An isoleucine on a loop of the target, a bacterial HIT family protein, meets every helix of the 89-residue minibinder that serves as the starting design. Around it lie a greasy patch, a pair of histidines and a scattering of charged side chains. All structures here are computer models, and every binding outcome is a prediction drawn from them, not a measurement.

The target sequence: MSRQAKELMIHEDEMFSLEQSATCPIPGYLILRLKGPEASQAQLPKKTAQLLGVMLNRVAGAIEQAVKPERVYVLSFCEIEPRLHFHLFPRTAWLLKEYFKANDCANDPVNGPMLFEWARSAFGPGSQMPQGTPDLETACGIMRDILK

The starting binder sequence: GREKMRKTFLRMAEDLIALSKEIIRETRDERIREGAKGALKRAQRIRARLLAEGGMSIPQMNAEIPWVAEIKASAEETLVLIAREKAAS

Structure prediction before any mutation:
Amino acid sequence: MSRQAKELMIHEDEMFSLEQSATCPIPGYLILRLKGPEASQAQLPKKTAQLLGVMLNRVAGAIEQAVKPERVYVLSFCEIEPRLHFHLFPRTAWLLKEYFKANDCANDPVNGPMLFEWARSAFGPGSQMPQGTPDLETACGIMRDILK
Amino acid sequence: GREKMRKTFLRMAEDLIALSKEIIRETRDERIREGAKGALKRAQRIRARLLAEGGMSIPQMNAEIPWVAEIKASAEETLVLIAREKAAS
């Protein structure tokens, strides 16, 4: 495992890997990957499907404790990498405030997909988070402890 | 407005086209290459629709944006994994 992968790994076992996004340093943006070959939730063995449900619950809870999001977006299109994986993205109050300010859209319904895209563009590798937002190292530590 | 949304979405589609081409070139995994070829074709179709006379309405763009946003993110993460694989070999 590369040094970057070790620094971003939150949880790993024989069935799952869970990593902070390598391309977007927003604390609590996690990617859950299944280690098996299955490309579809419907194709999972029953035991694996049950453990996935529990894992998604545990991961969302860890994110909520670490960074206090208003929503955890879950995206799983798997169009390029066909093996099953999930983006768990923390839509926090601070991020929504930044989105509204940057896009002058505070009076519009939240367009989740546009917010997600904007956030990834606004907070690329090496980006600094606004003052008063969760620290990445601290958030990752909290999530690792919860998911032990 | 519609024109601002169209410019943003056009940029997203063009980004995905470039990322997909890079994945096709760099991956050693044929399943990933096939996925990236599919993403490339769909992103190219979206770009063509955005550039066509009349363009795309806001509802039409909103119907496509979730896919493009997530697949662009997936493409960026996939390139990191490809780079890690090459560094490890």
């Amino acid at each position: 495992m590369s040094r970057q992968a070790k620094e971003l790994m939150i949880h790993e076992d024989e069935m799952f890997s869970l990593e902070q996004s390598a391309t977007c340093p927003i604390p609590g943006y996690l990617i859950l990957r299944l280690k098996g070959p299955e490309a579809s939730q419907a194709q999972l063995p029953k035991k694996t499907a049950q453990l996935l449900g529990v894992m998604l619950n545990r991961v969302a809870g860890a994110i909520e404790q670490a960074v206090k999001p208003e929503r955890v977006y879950v995206l799983s299109f798997c169009e390029i990498e066909p093996r099953l994986h999930f983006h768990l993205f923390p839509r926090t109050a601070w991020l929504l405030k930044e989105y509204f300010k940057a896009n002058d859209c505070a009076n519009d319904p939240v367009n989740g997909p546009m917010l997600f895209e904007w956030a990834r563009s606004a907070f690329g590798p090496g980006s600094q988070m606004p003052q008063g937002t969760p620290d990445l190292e601290t958030a990752c530590g909290i999530m690792r402890d919860i998911l032990k | 407005g519609r024109e601002k949304m169209r410019k943003t979405f056009l940029r997203m589609a063009e980004d995905l086209i470039a990322l997909s081409k890079e994945i096709i070139r760099e991956t050693r995994d044929e399943r990933i290459r096939e996925g990236a070829k599919g993403a490339l074709k769909r992103a190219q179709r979206i770009r063509a629709r955005l550039l066509a006379e009349g363009g795309m309405s806001i509802p039409q763009m909103n119907a496509e944006i979730p896919w493009v946003a997530e697949i662009k993110a997936s493409a960026e993460e996939t390139l990191v994994l490809i780079a890690r694989e090459k560094a490890a070999s």

That isoleucine is the target's I80, and the binder's third helix supplies most of the interface. Each trial makes one substitution in the working design, which begins as the starting binder and is replaced only when a variant is predicted to do better.

In the binder's third helix, I65 rests against target P113 and M114. Should I65F be considered a downgrade from the working design?

No, it is predicted to be essentially a lateral move. The ring keeps those partners and reaches target E117, but the binder's N62 loses its hydrogen bond to target N111, and its T8 and K72 lose packing. The gains and losses may cancel.

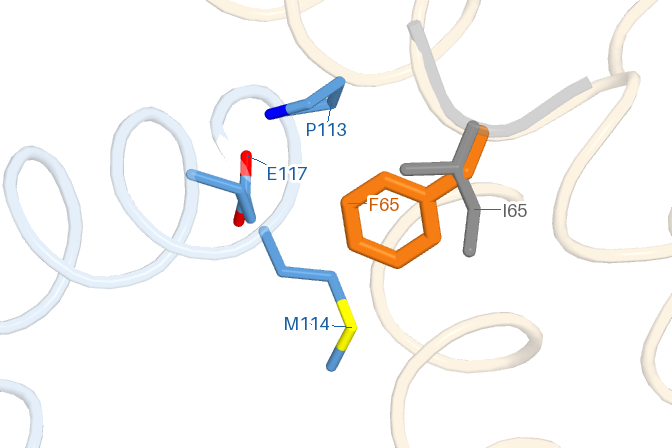
I65F beside target P113, M114 and E117, with the old side chain gray, the new one orange and target residues blue. The close-ups each come from a single predicted structure, whose polar contacts are dashed; a bond that most other predictions lack is treated as absent in the text.

G35, in the binder's second helix, only grazes target E79 and I80. Is predicted binding lower or higher after G35A?

Much lower. The added methyl group touches target I80, while the binder's A39 loses that contact and its E70 ends up near the like charge of target E79. These shifts may contribute, but the contacts do not really explain so large a fall.

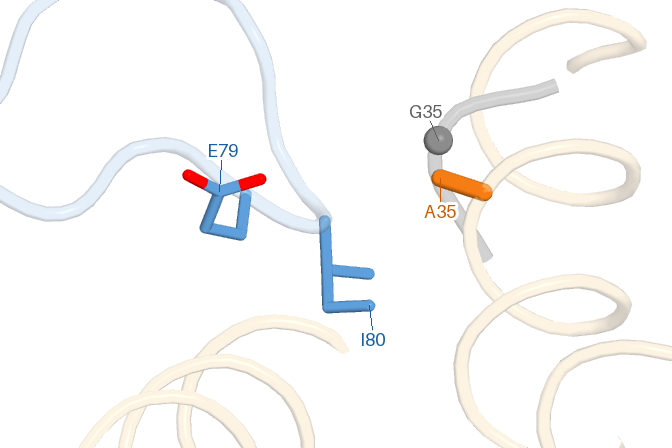
G35A with target E79 and I80.

The binder's K72, on the third helix, lies against target E117 and forms a salt bridge with it. What verdict describes the predicted consequence of K72Y for binding?

Decline, and a steep one. Tyrosine still touches target E117 but has no positive charge to offer it, and the binder's N62 hydrogen bond to target N111 also goes. Losing the charge pair is the likeliest cause.

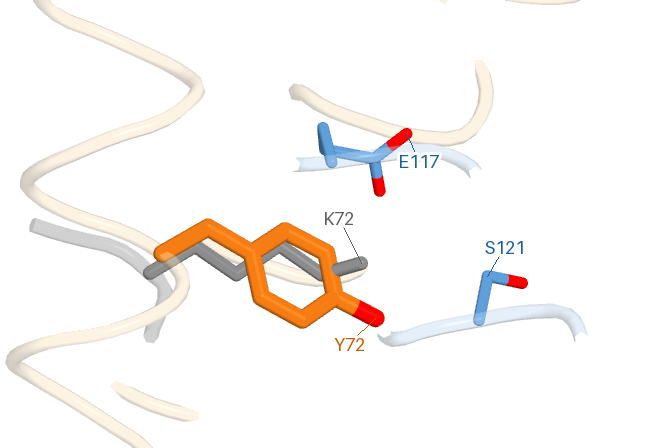
K72Y with target E117 and S121.

Farther along that helix, the binder's E77 hydrogen-bonds to target S21 and T23, touches I31 and makes a salt bridge with R120. Is E77Y predicted to be harmful or helpful?

Harmful, apparently. The ring settles against target I31 and H85, but the glutamate's hydrogen bonds and salt bridge vanish. Some new contacts appear elsewhere, yet they seem a poor exchange for a carboxylate so well matched to the hydroxyls and positive charge around it.

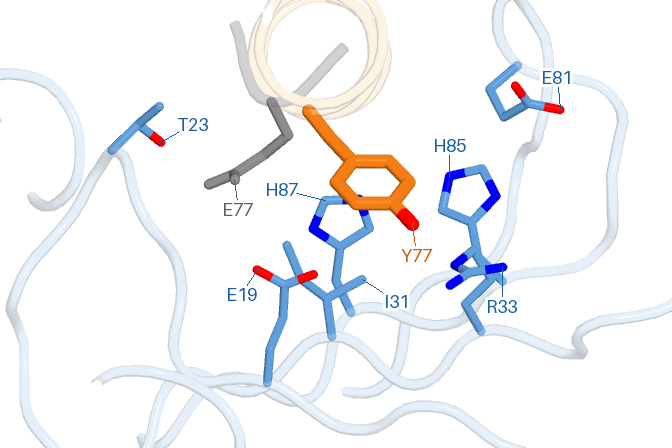
E77Y with target residues including T23, I31, R33 and H85.

A73, also on the binder's third helix, sits against target F116 and R120. What is the expected affinity change for A73S?

A large decrease. Serine touches the same residues, and the contacts elsewhere change little, so they do not account for the drop. One possibility is that a hydroxyl gives up water here without finding a hydrogen-bond partner. Serine also favors a helix less than alanine does.

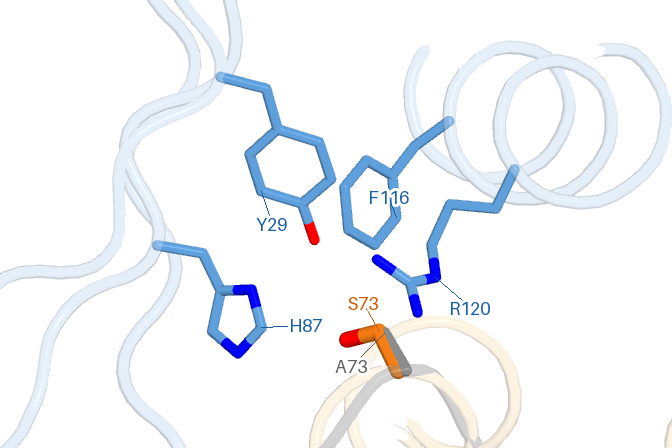
A73S with target Y29, H87, F116 and R120.

Next door, the binder's S74 makes only faint contact with target I80, H85 and H87. Is S74D bad news for predicted binding?

No, it's good news. Aspartate hydrogen-bonds to both target histidines and lies against H85. The binder's E77 also gains a hydrogen bond to the backbone of target A22, and its T78 meets target I80. The carboxylate probably satisfies histidine side chains that serine left largely unengaged. S74D joins the working design.

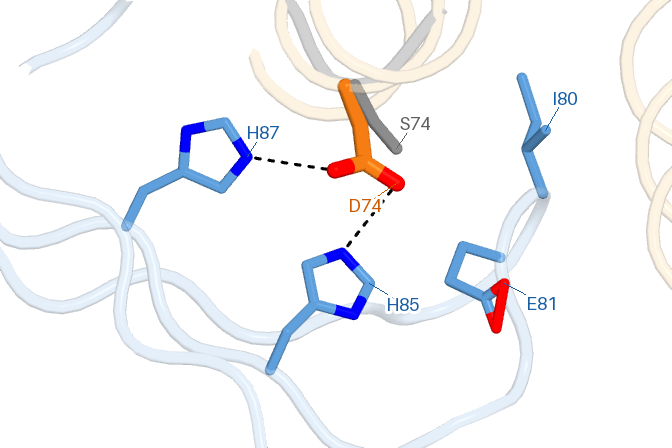
S74D with target I80, E81, H85 and H87.

The binder's A83, late in the third helix, has no lasting contact with the target. Would A83E count as a downgrade from the working design?

No, the prediction is essentially level. Glutamate finds no steady partner either, presumably because this position faces solvent, where a charge is easily accommodated. The working design keeps A83.

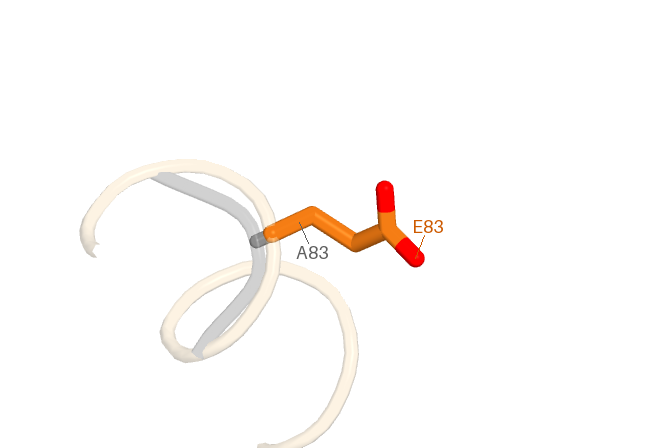
A83E, with no target residue near enough to be drawn.

I71, on the binder's third helix, presses against target F77, E79 and I80. Does predicted binding go down or up with I71T?

Up. Threonine retains only the contact with target I80, and the binder's I23 and A39 lose theirs with that residue. However, the binder's D74 now touches target I80 and hydrogen-bonds to the backbone of target E81. A smaller side chain may let this loop settle closer to the aspartate. I71T is carried forward, so the working design now has S74D+I71T.

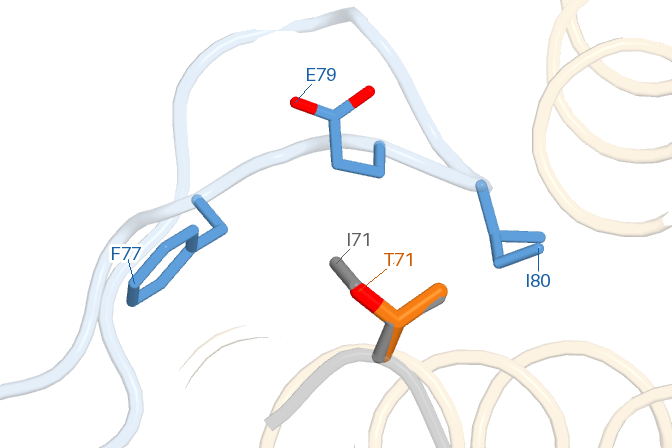
I71T with target F77, E79 and I80.

The neighboring binder residue, E70, lies across target L75 and F77. What is E70R predicted to bring for binding?

Decline, by a wide margin. Arginine keeps target F77 and forms a salt bridge with target E117, but it leaves L75, and the binder's T8 loses target M114. A long, positively charged side chain may be poorly suited to this greasy patch, and the new salt bridge does not appear to compensate.

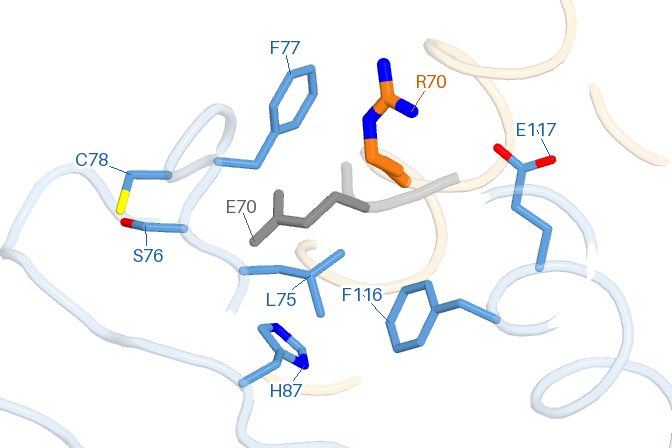
E70R with target residues including L75, F77, F116 and E117.

On the binder's second helix, R31 touches target P82 and R83, which puts like charges close together. Does R31H help or harm in the prediction?

Neither, apparently. Histidine stays against target P82 and drops the contact with R83. Any relief from repulsion may be offset by the lost packing, or both may simply be small. The working design keeps R31.

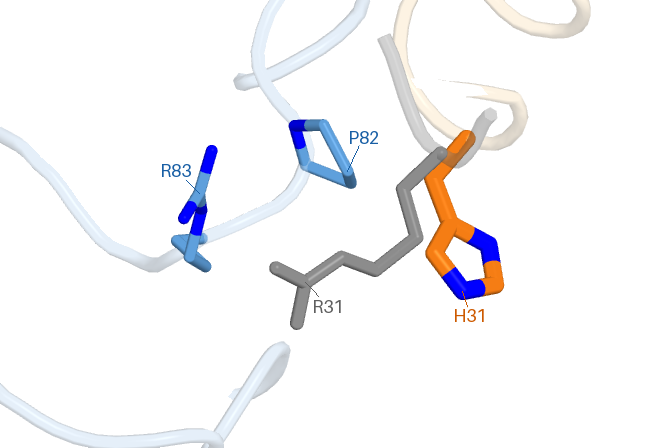
R31H with target P82 and R83.

What affinity change is expected if that same binder arginine, beside target P82 and R83, undergoes R31N?

None to speak of. Asparagine merely brushes target I80 and P82. Since both histidine and asparagine can stand in for arginine, this position probably contributes little, and the nearby like charge seems not to be a serious burden.

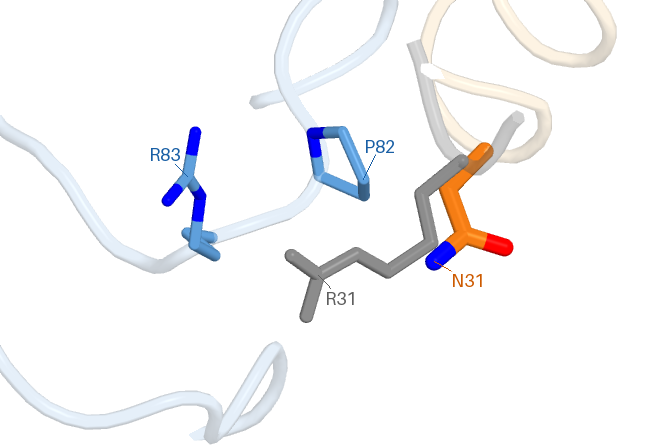
R31N with target P82 and R83.

Back on the third helix, the binder's A73 still nestles against target F116 and R120. Would A73W be bad news for predicted binding?

Yes, very bad news. Tryptophan keeps those partners, adds target F77 and E117, and hydrogen-bonds to E117. But the binder's E70 comes near the like charge of target E79, and its D29 loses a salt bridge with target R83. The bulky ring probably forces the partners to shift. With serine also faring badly, this spot appears to need something both small and nonpolar.

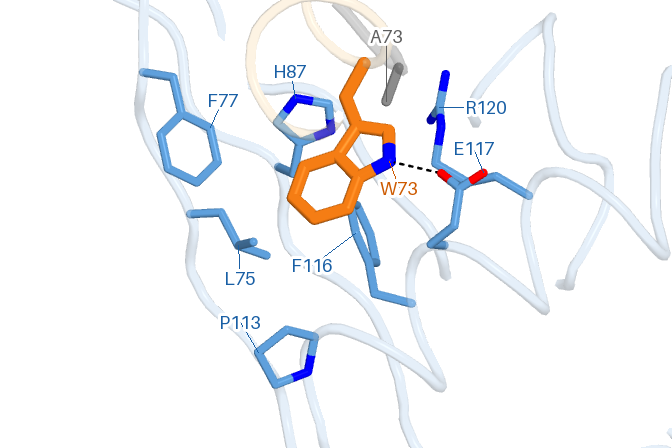
A73W with target residues including F77, F116, E117 and R120.

The binder's E76, a helical turn farther on, touches target T23 and pairs with target R120. Should E76D be regarded as a step down from the working design?

No, it is modelled as a sideways step. Aspartate preserves both the contact and the salt bridge. The flexible arginine can presumably meet a carboxylate on a shorter side chain. The working design keeps E76.

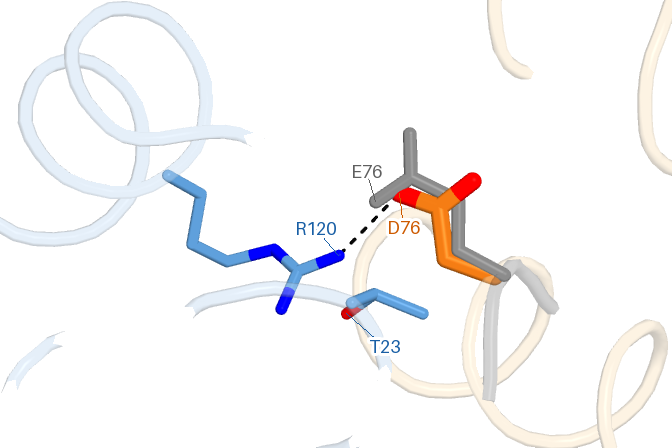
E76D with target T23 and R120.

I32, in the binder's second helix, leans on target E81. Is computed binding weaker or stronger after I32V?

Neither; it is essentially the same. Valine is one carbon smaller and only skims target I80, E81 and P82. The original contact therefore seems to be worth little, though trimming it brings no benefit and I32 stays.

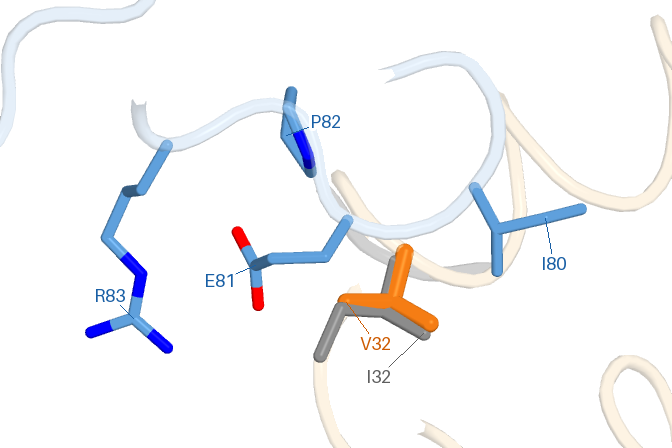
I32V with target I80, E81, P82 and R83.

The binder's T71 touches target I80. Which verdict sums up the predicted effect of T71F on binding?

Decline, and a severe one. Phenylalanine lies against target F77 and E79 instead of I80. The binder's D74 also loses target I80, and its D29 loses the salt bridge to target R83. Threonine, isoleucine and phenylalanine fare progressively worse as they grow, which suggests that bulk here keeps the target loop from seating well.

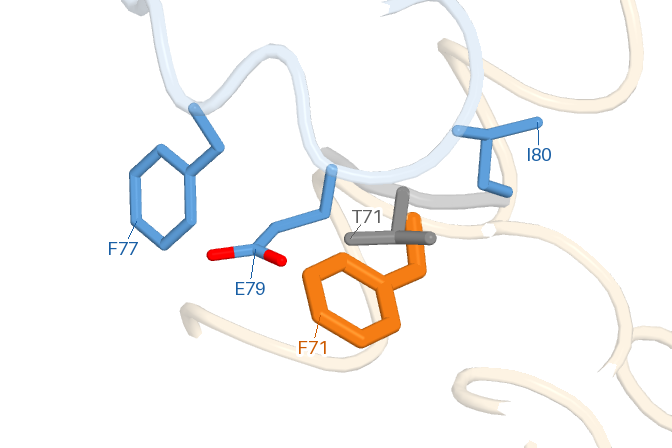
T71F with target F77, E79 and I80.

In the working design, A39 of the binder's second helix hardly reaches target I80. Is A39W expected to be helpful or harmful?

Very harmful, apparently. Tryptophan covers target E79 and I80 and hydrogen-bonds to the E79 backbone, but the binder's D29 and R31 both lose target R83. The large ring may wedge the second helix away from the loop, costing more than its own contacts provide.

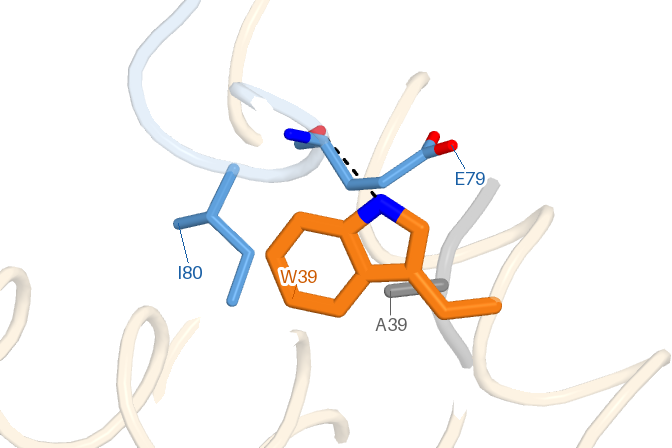
A39W with target E79 and I80.

With the binder's E70 lying on target L75 and F77, what change in affinity is expected from E70T?

Hardly any. Threonine keeps both contacts. The binder's I23 and A39 regain target I80, while its D74 loses that contact and its D29 loses target R83. The negative charge at position 70 thus seems dispensable when the patch stays covered. The working design keeps E70.

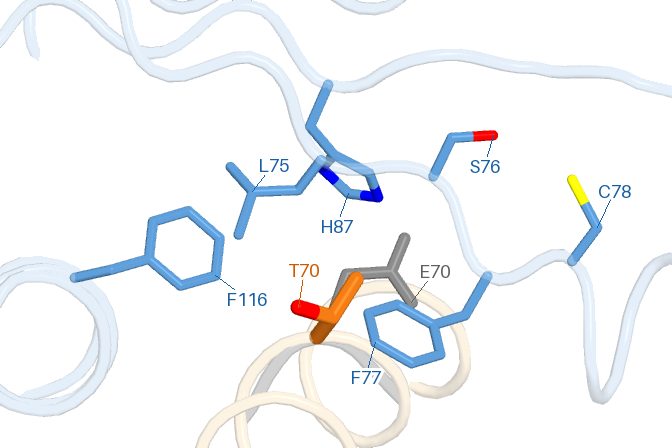
E70T with target residues including L75, F77 and F116.

The binder's G35 still scarcely meets target E79 and I80. Does the prediction make G35K bad news for binding?

No, neither good nor bad. Lysine runs along target E79, I80 and P82 and forms a salt bridge with E79, while the binder's D29 and R31 give up contacts with target R83. The new charge pair may offset those losses. Because the longer lysine is tolerated, simple crowding cannot explain the poor showing of alanine here. G35 stays.

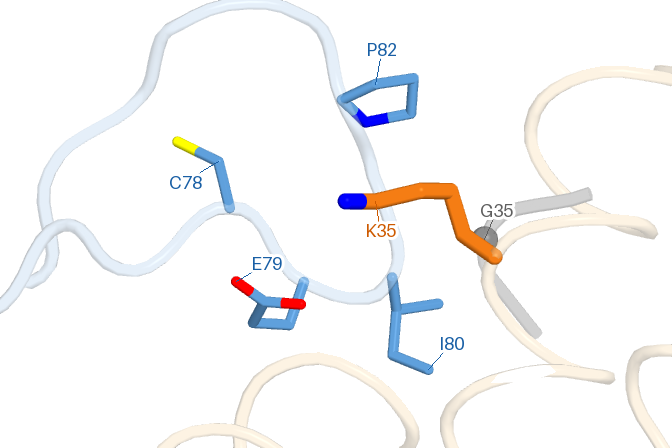
G35K with target C78, E79, I80 and P82.

Given that the binder's E70 rests on target L75 and F77, would E70F be a downgrade from the working design?

No, it is predicted to be about even. The ring keeps both partners and extends to target P113 and F116, but the binder's D74 trades its hydrogen bond to target H87 for one to the E79 backbone and no longer lies against H85. Better coverage of the greasy patch may come at the expense of the histidine site. The substitution is not kept.

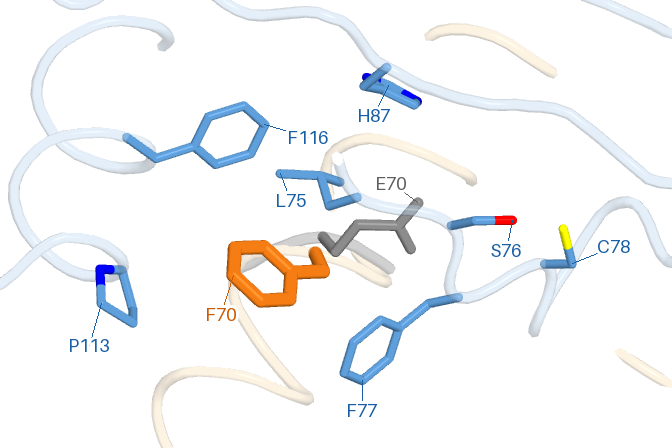
E70F with target residues including L75, F77, P113 and F116.

The best design overall is S74D+I71T, which is predicted to bind better than the starting design and has a confidently modelled interface.

Its sequence: GREKMRKTFLRMAEDLIALSKEIIRETRDERIREGAKGALKRAQRIRARLLAEGGMSIPQMNAEIPWVAETKADAEETLVLIAREKAAS

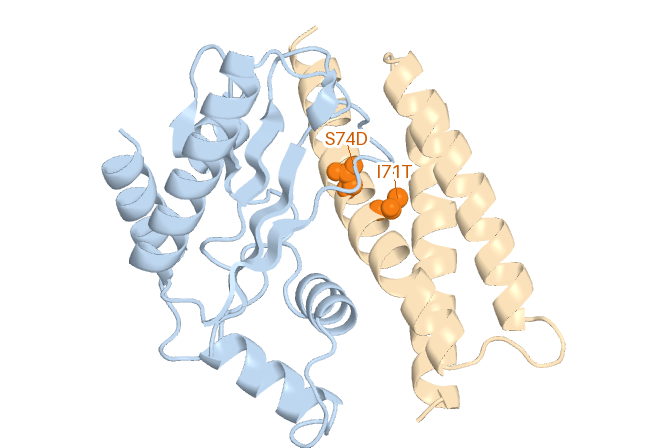
The final complex, with the target pale blue, the binder pale orange and the side chains that differ from the start as orange spheres.

What, then, does this target want from a binder?

The predictions favor an interface carried by the third helix, with charged side chains matched to specific partners. They favor aspartate at binder position 74 for target H85 and H87, glutamate at 77 for target S21, T23 and R120, and lysine at 72 for target E117. At binder position 76, either acid can pair with target R120. Among these charged residues, small side chains do best: alanine at 73 against target F116, and threonine at 71 beside target I80.

Binder position 70 accepts glutamate, threonine or phenylalanine, all of which cover target L75 and F77, while arginine is disfavored. Positions 31, 32, 65 and 83 tolerate the substitutions tried without predicted gain, and position 35 accepts glycine or lysine but, for unclear reasons, not alanine.

The predictions argue against serine at binder position 73, against trading the charges at 72 or 77 for tyrosine, and against large aromatic rings at 39, 71 or 73. Those rings make new contacts, yet the modelled complex fares best when the binder meets the target's polar groups and leaves room for the loop around I80.